# Reading a minibinder's interface with a Deinococcus protein

The target is an alkaline shock protein-related protein from Deinococcus, possibly a single domain of it. Its site combines a strand available for backbone pairing, an adjacent helix and nearby loops.

Target sequence: MATPEVDISKSVLLDIAATTLEGIEGTEIAAAPLKMGEVIRNQPGSRRPRALRVTREGQDVTVDLGLNVDYGRNLLAVSQQAQRAVRENIELMTGLKVRAVNVAVQGVCLPRGQAS

Starting minibinder: SERFWRRRAREIRRASPNIDIDLRRLGRDEFRLFVIVRLRGRDENGRPSRTTITLDLTFDSAVPEYALYITDLLANLLEFARQPQ

A model of the two together, with the target as the first chain:
Amino acid sequence: MATPEVDISKSVLLDIAATTLEGIEGTEIAAAPLKMGEVIRNQPGSRRPRALRVTREGQDVTVDLGLNVDYGRNLLAVSQQAQRAVRENIELMTGLKVRAVNVAVQGVCLPRGQAS
Amino acid sequence: SERFWRRRAREIRRASPNIDIDLRRLGRDEFRLFVIVRLRGRDENGRPSRTTITLDLTFDSAVPEYALYITDLLANLLEFARQPQ
Repeated sequence: MATPEVDISKSVLLDIAATTLEGIEGTEIAAAPLKMGEVIRNQPGSRRPRALRVTREGQDVTVDLGLNVDYGRNLLAVSQQAQRAVRENIELMTGLKVRAVNVAVQGVCLPRGQAS
Repeated sequence: SERFWRRRAREIRRASPNIDIDLRRLGRDEFRLFVIVRLRGRDENGRPSRTTITLDLTFDSAVPEYALYITDLLANLLEFARQPQ
């Protein structure tokens, strides 16, 4: 028996969140684990899993994400922008209720050409 | 400027029960700023919504760019903390 077509998988929710975050200038999704974040820089070229997690309980969704933010950006404003955009896109595209989008700023990226 | 940043952190704590903030010295010029901002609000349907922003930043205070960035961050946090809920 086929399941109802309204069942949205976690992988779909992760894709929506990741695509949404790619549209926010001056940010990147940080590498997991979140506790290893650095203020100054990340090492480029590493293939580590992203700091992006979706938890679903029935029709409620919680998103936990970690960001690296470009130097000079307003960290609070960028974090709130990410929270709003991810919530709006998940709710619009799936009809599920997003209960929370929790953002951790794990690092601040130096301007290109100044470090290393 | 450590004295200035610590005064600003106290002002932020007093201004908002929804912000936890800690500035810890790790070395001669090395500091860790840890902030949790708890956002209370309503979704598009008026239902209560709770989310968090966490800032966990280790920085070298001898680098002027970082000292200025932290000073600006704390000013922005204080302004946010003083807004009506």

All structures here, and all verdicts on whether binding rises, falls or holds, are computed rather than measured.

At the start, the binder's third strand pairs with target V103 and V105, while its second helix rests against target Y71, L75, L76 and L110. Every replacement is made in the binder.

## Round 1: D56→S and F59→Y

On the binder's third strand, D56 grazes target V39, V105 and Q106, and F59 has no lasting target contact. True or false: D56→S with F59→Y makes a weaker binder.

Result: True, predicted binding is weaker, and both replacements are dropped. S56 still grazes target V105 and Q106, and Y59 finds no regular partner. These contacts do not explain the loss or single out either replacement.

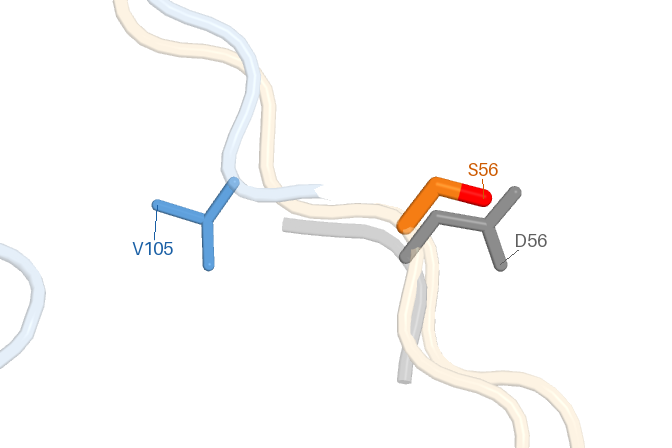
D56→S near target V105, with the old side chain gray, the new one orange and target residues blue. In every panel, a dashed line is a polar contact in that particular model; a bond that most other predictions lack is treated as absent in the text.

## Round 2: L77→M

L77, on the binder's second helix, lightly touches target L76. Would L77→M hurt the binder's grip?

Result: Yes, it is predicted to weaken binding, so leucine stays. The variant cannot be placed reliably on the target, which leaves its contacts and the cause uncertain.

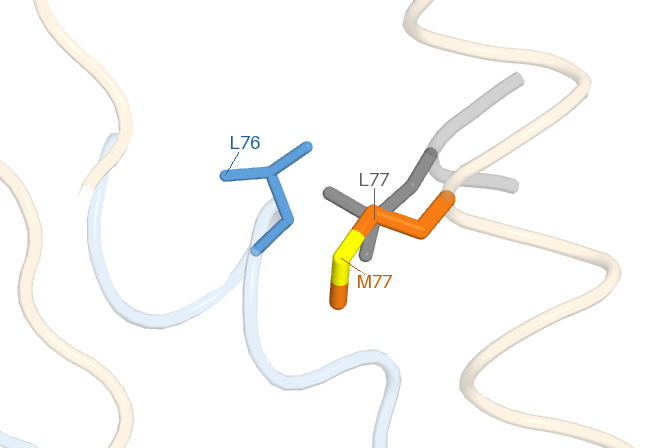
L77→M beside target L76.

## Round 3: L57→I and E65→R

Binder L57, on the third strand, skims target L75, V105 and V108. Binder E65, on the second helix, rests against target Y71 and hydrogen-bonds to it through the backbone. Does L57→I with E65→R improve binding, or is it a liability?

Result: It is a predicted liability and is set aside. I57 keeps no consistent contact, and R65 only brushes target Y71. Either loss could be responsible.

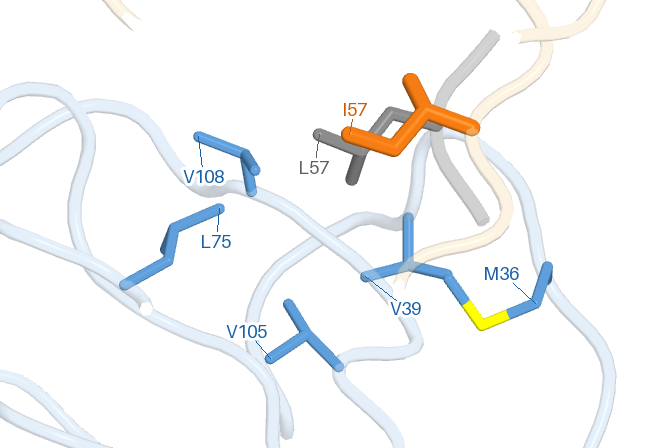
L57→I among target M36, V39, L75, V105 and V108.

## Round 4: T54→K

Binder T54 pairs its backbone with target V103 and V105 and lies against target A104. Where does T54→K stand relative to the best design so far?

Result: Behind it in predicted binding, so threonine remains. K54 keeps those contacts, but its neighbors shift. Binder T52 loses a hydrogen bond to target N102, binder T51 trades target A100 for Q83, and binder L57 settles against target V105. Threonine's branched side chain favors strands and may hold this pairing in better shape.

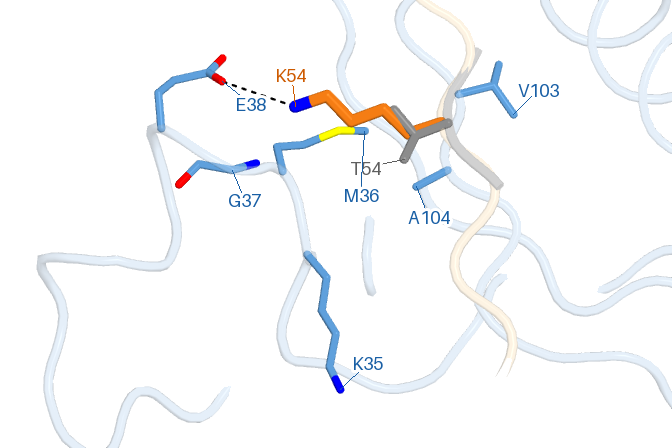
T54→K with target V103, A104 and the stretch from K35 to E38.

## Round 5: T58→I

T58, farther along the binder's third strand, makes no persistent contact with the target. Should the T58→I variant bind worse than the best design so far?

Result: Yes, it is expected to bind worse, and the starting design stands. I58 just reaches target K35, a contact too faint to explain the decline.

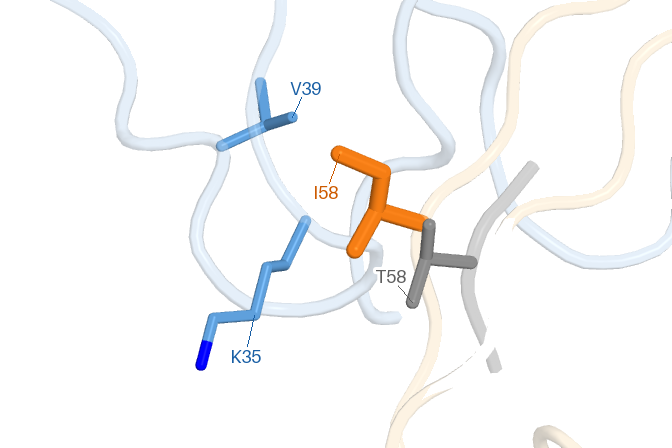
T58→I near target K35 and V39.

## Round 6: T51→D

T51, early in the binder's third strand, sits against target A100 and V101. True or false: T51→D makes a weaker binder.

Result: False, predicted binding is far stronger, and D51 is carried forward. It forms a salt bridge with target R87, hydrogen-bonds to the backbone of target V101, and presses against target Q83 and V101. Binder I53 loses its packing with target Q83. The likely reason for the gain is that a short, negatively charged side chain can satisfy both a positive arginine and a backbone donor.

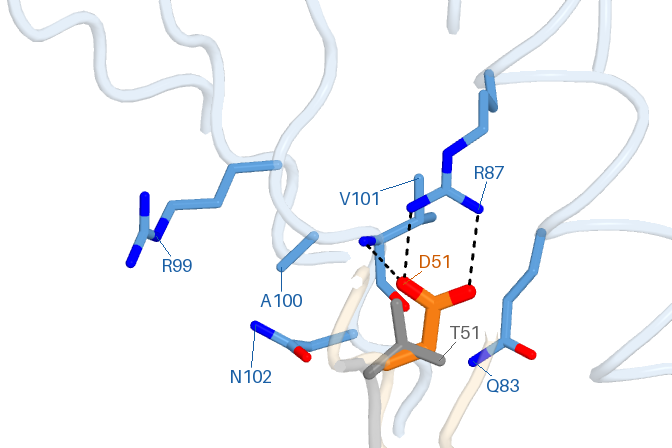
T51→D with target Q83, R87 and R99 through N102.

## Round 7: R50→F

Next to D51, binder R50 makes only glancing contact with target R99, A100 and N102. Would R50→F hurt the binder's grip?

Result: No, modelled binding holds about steady, and the replacement is not kept. F50 pairs its backbone with target R99, and binder I53 regains target Q83, while binder L57 leaves target G107. The gains and loss may offset each other.

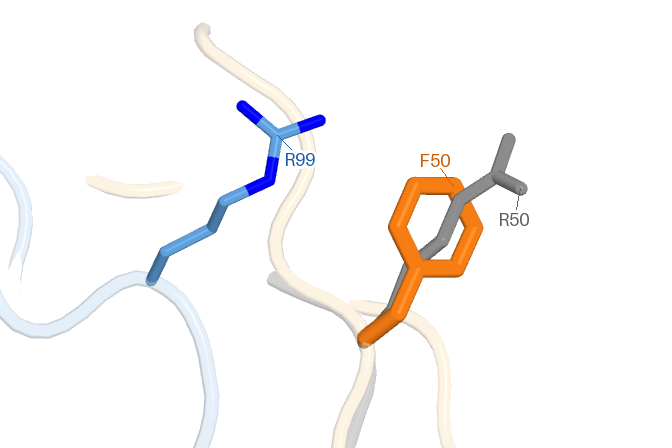
R50→F beside target R99.

## Round 8: N45→F

N45 lies in a binder loop and brushes target K97. Does N45→F improve binding, or is it a liability?

Result: Neither; it is neutral in the prediction, and asparagine stays. F45 has no stable target contact, which suggests that the ring finds nothing here to bury itself against.

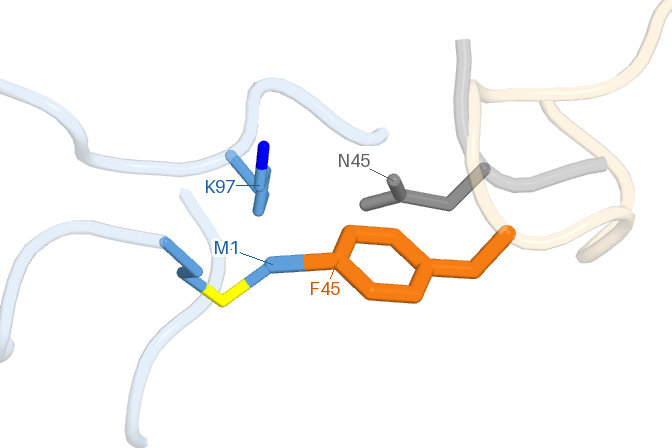
N45→F with target M1 and K97.

## Round 9: E65→M

Binder E65 meets target Y71 through packing and a backbone hydrogen bond. Where does E65→M stand relative to the best design so far?

Result: About level in predicted binding, so it is not adopted. M65 preserves both interactions and adds target P111. Binder D56, however, loses its backbone pairing with target V105, and binder L57 leaves target G107. A negative charge appears unnecessary at this position.

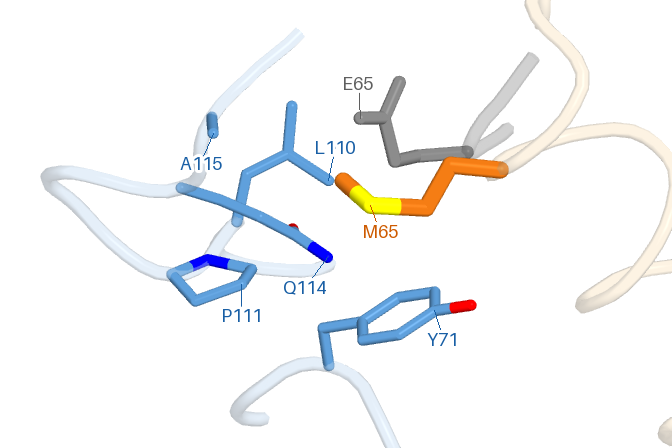
E65→M near target Y71, L110 and P111.

## Round 10: D51→I and L55→W

Binder D51 engages target Q83, R87 and V101, while L55, on the same strand, lies against target L75 and V105. Should D51→I with L55→W bind worse than the best design so far?

Result: Yes, it is predicted to bind far worse, and neither is kept. W55 adds target L76, but I51 retains only target Q83. Binder T52 loses hydrogen bonds to target Q83 and N102, and binder I53 slips off target L76. The missing salt bridge is a plausible cause, though tryptophan's bulk may contribute.

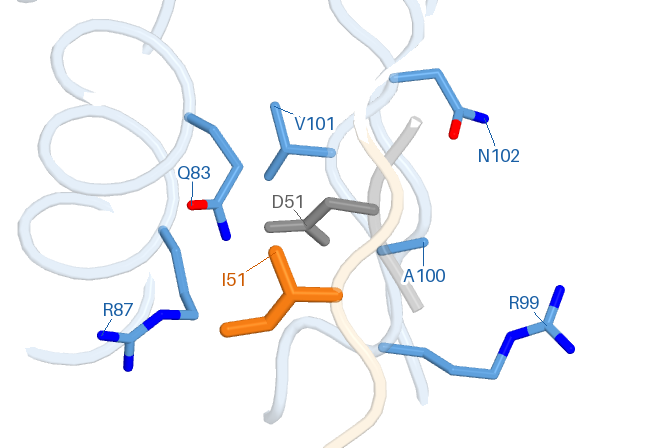
D51→I with target Q83, R87 and V101.

## Round 11: L39→R

L39, on the binder's second strand, leans on target Q80. True or false: L39→R makes a weaker binder.

Result: False; computed binding barely shifts, and leucine stays. R39 only skims target Q80. Binder I53 gains packing with target Q83, while binder D51 and L57 lose theirs with target V101 and G107, respectively. Close contact from position 39 seems dispensable.

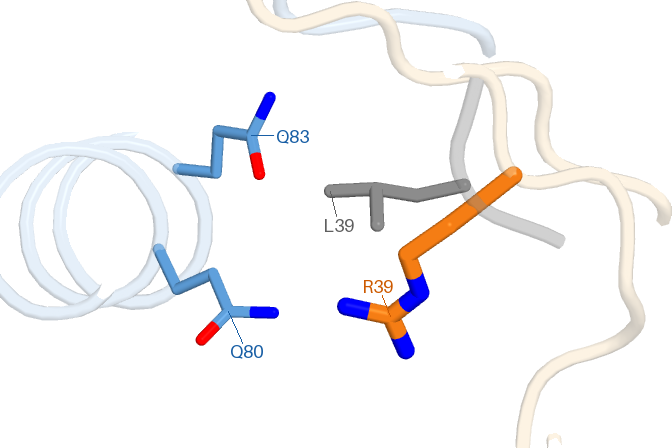
L39→R beside target Q80 and Q83.

## Round 12: I53→R

From the binder's third strand, I53 meets L76 and S79 on the target's helix. Would I53→R hurt the binder's grip?

Result: Yes, predicted binding weakens greatly, and isoleucine is retained. R53 contacts target S79, Q80 and Q83 and hydrogen-bonds to Q83, but gives up L76. The new bond probably cannot repay the cost of putting a long, charged side chain where a compact, nonpolar one fits.

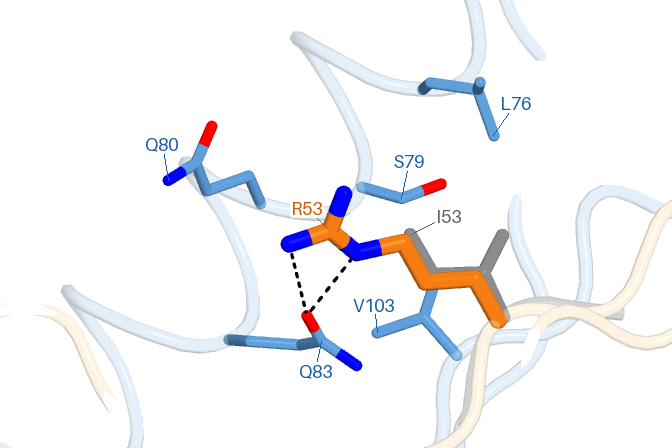
I53→R among target L76, S79, Q80, Q83 and V103.

## Round 13: I53→H

The same binder isoleucine, lying against target L76 and S79, now becomes histidine. Does I53→H improve binding, or is it a liability?

Result: It is a severe predicted liability and is discarded. No trustworthy bound arrangement emerges, so the new contacts are unknown. Together with arginine, histidine suggests that this spot tolerates larger, polar side chains poorly.

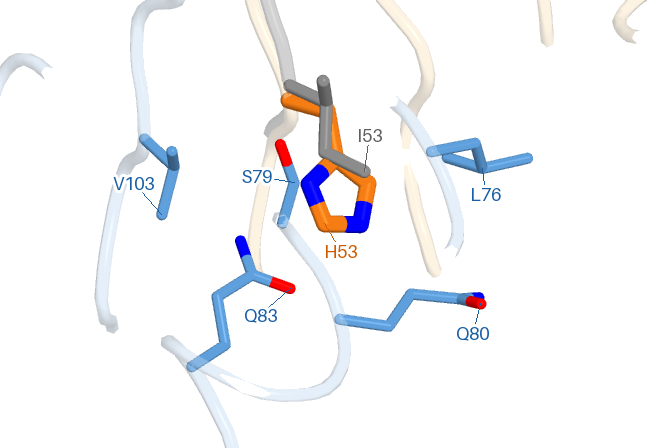
I53→H with target L76, S79, Q80, Q83 and V103.

## Round 14: D51→L

Binder D51 bridges to target R87 and bonds to the backbone of target V101. Leucine has a similar branched shape without the charge. Where does D51→L stand relative to the best design so far?

Result: Far behind in predicted binding, so aspartate stays. L51 holds only target Q83. Binder T52 loses its hydrogen bonds to target N102 and binder E65 its packing with target Y71, although binder V37 gains target L76. Shape alone apparently cannot stand in for the carboxylate.

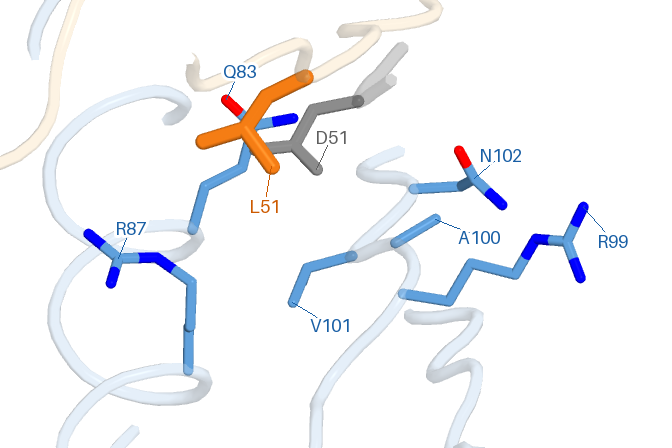
D51→L near target Q83, R87, V101 and N102.

## Round 15: D51→M

Methionine brings a flexible, uncharged chain to the place where binder D51 meets target Q83, R87 and V101. Should D51→M bind worse than the best design so far?

Result: Yes, far worse by prediction, and it is dropped. M51 keeps only target Q83. Binder D56 loses its pairing with target V105, and binder L77 its packing with target L76. All three nonpolar residues tried here lack the salt bridge and the bond to target V101, which points to those interactions as aspartate's advantage.

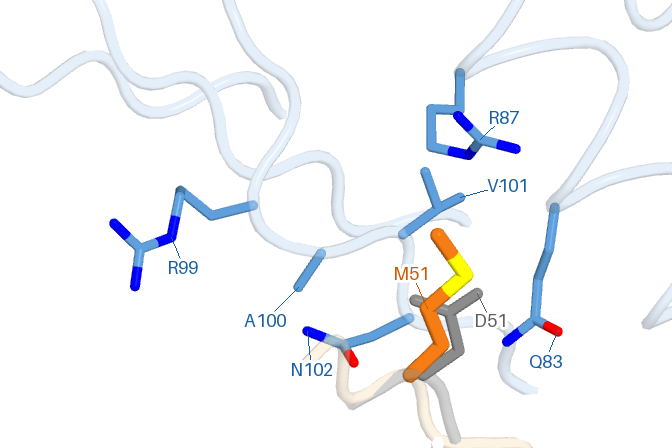
D51→M among target Q83, R87 and R99 through N102.

## Round 16: R50→M and L55→F

Binder R50 grazes target R99, A100 and N102, and binder L55 sits against target L75 and V105. True or false: R50→M with L55→F makes a weaker binder.

Result: False, it becomes a stronger predicted binder, and both replacements are carried forward. M50 keeps the same faint contacts, while F55 covers target L75, L76 and V105. Binder I53 moves from target L76 to Q83, and binder L77 also loses its packing with target L76. The ring may fill this hydrophobic patch more fully, but neither replacement is tested alone, so the credit belongs to the pair.

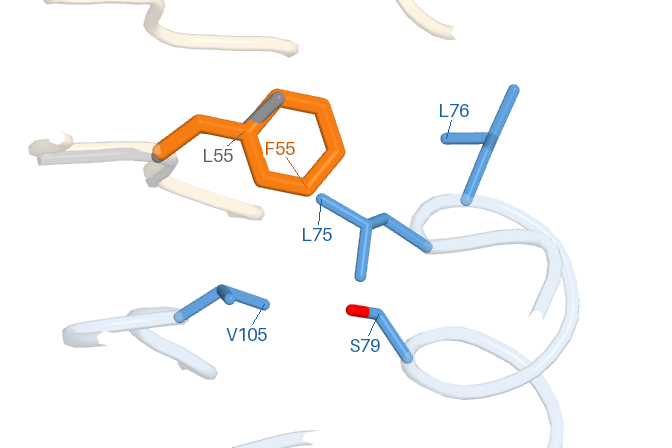
L55→F with target L75, L76, S79 and V105.

## Round 17: Y69→A

Y69, on the binder's second helix, lies against target Y71, G72, L75 and V108 and hydrogen-bonds to the backbone of target R73. Would Y69→A hurt the binder's grip?

Result: No, it is predicted to improve it, and alanine is kept. A69 touches only target Y71, but binder N76 gains a hydrogen bond to target N74, and binder L57 now meets target Q106. Removing the bulky ring may let the helix and strand settle more comfortably, so a residue with many contacts is not necessarily the best fit.

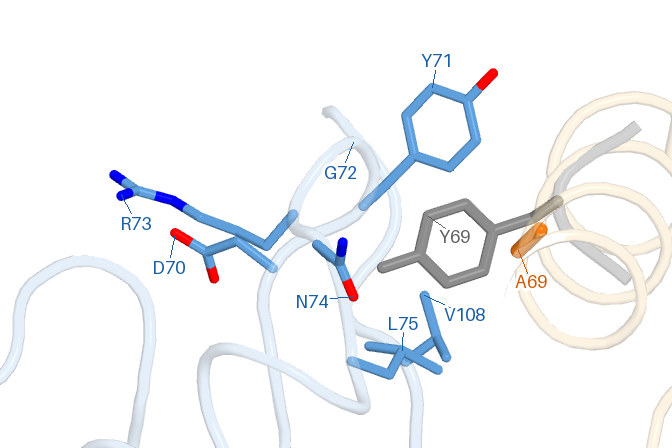
Y69→A beside target D70 through L75 and V108.

## The best design overall

The design from round 17 ranks highest, with predicted binding far better than the start. It carries R50→M, T51→D, L55→F and Y69→A, and its interface is modelled with confidence.

Final sequence: SERFWRRRAREIRRASPNIDIDLRRLGRDEFRLFVIVRLRGRDENGRPSMDTITFDLTFDSAVPEYALAITDLLANLLEFARQPQ

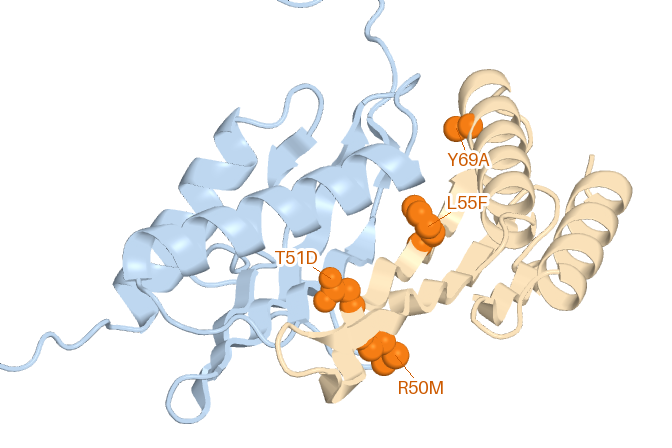
The whole final complex, with the target pale blue, the binder pale orange and side chains that differ from the start as orange spheres.

## What this target wants from a binder

The predictions favor a binder strand that pairs with target V103 and V105 through the backbones of T52, T54 and D56. Along that strand they favor aspartate at 51, facing target R87 and the V101 backbone, compact, nonpolar isoleucine at 53, and threonine over lysine at 54. Phenylalanine at 55, covering target L75, L76 and V105, is favored in combination with methionine at 50.

On the binder's second helix, the predictions prefer small alanine to tyrosine at 69. Nonpolar binder L73, L77 and F80 cover target L75 and L76, binder N76 bonds to target N74, and binder position 65 accepts glutamate or methionine against target Y71. The single replacements tried at binder positions 39, 45 and 50 matter little.

The clearest things to avoid, by prediction, are a nonpolar side chain at binder position 51 and a larger polar or charged one at 53.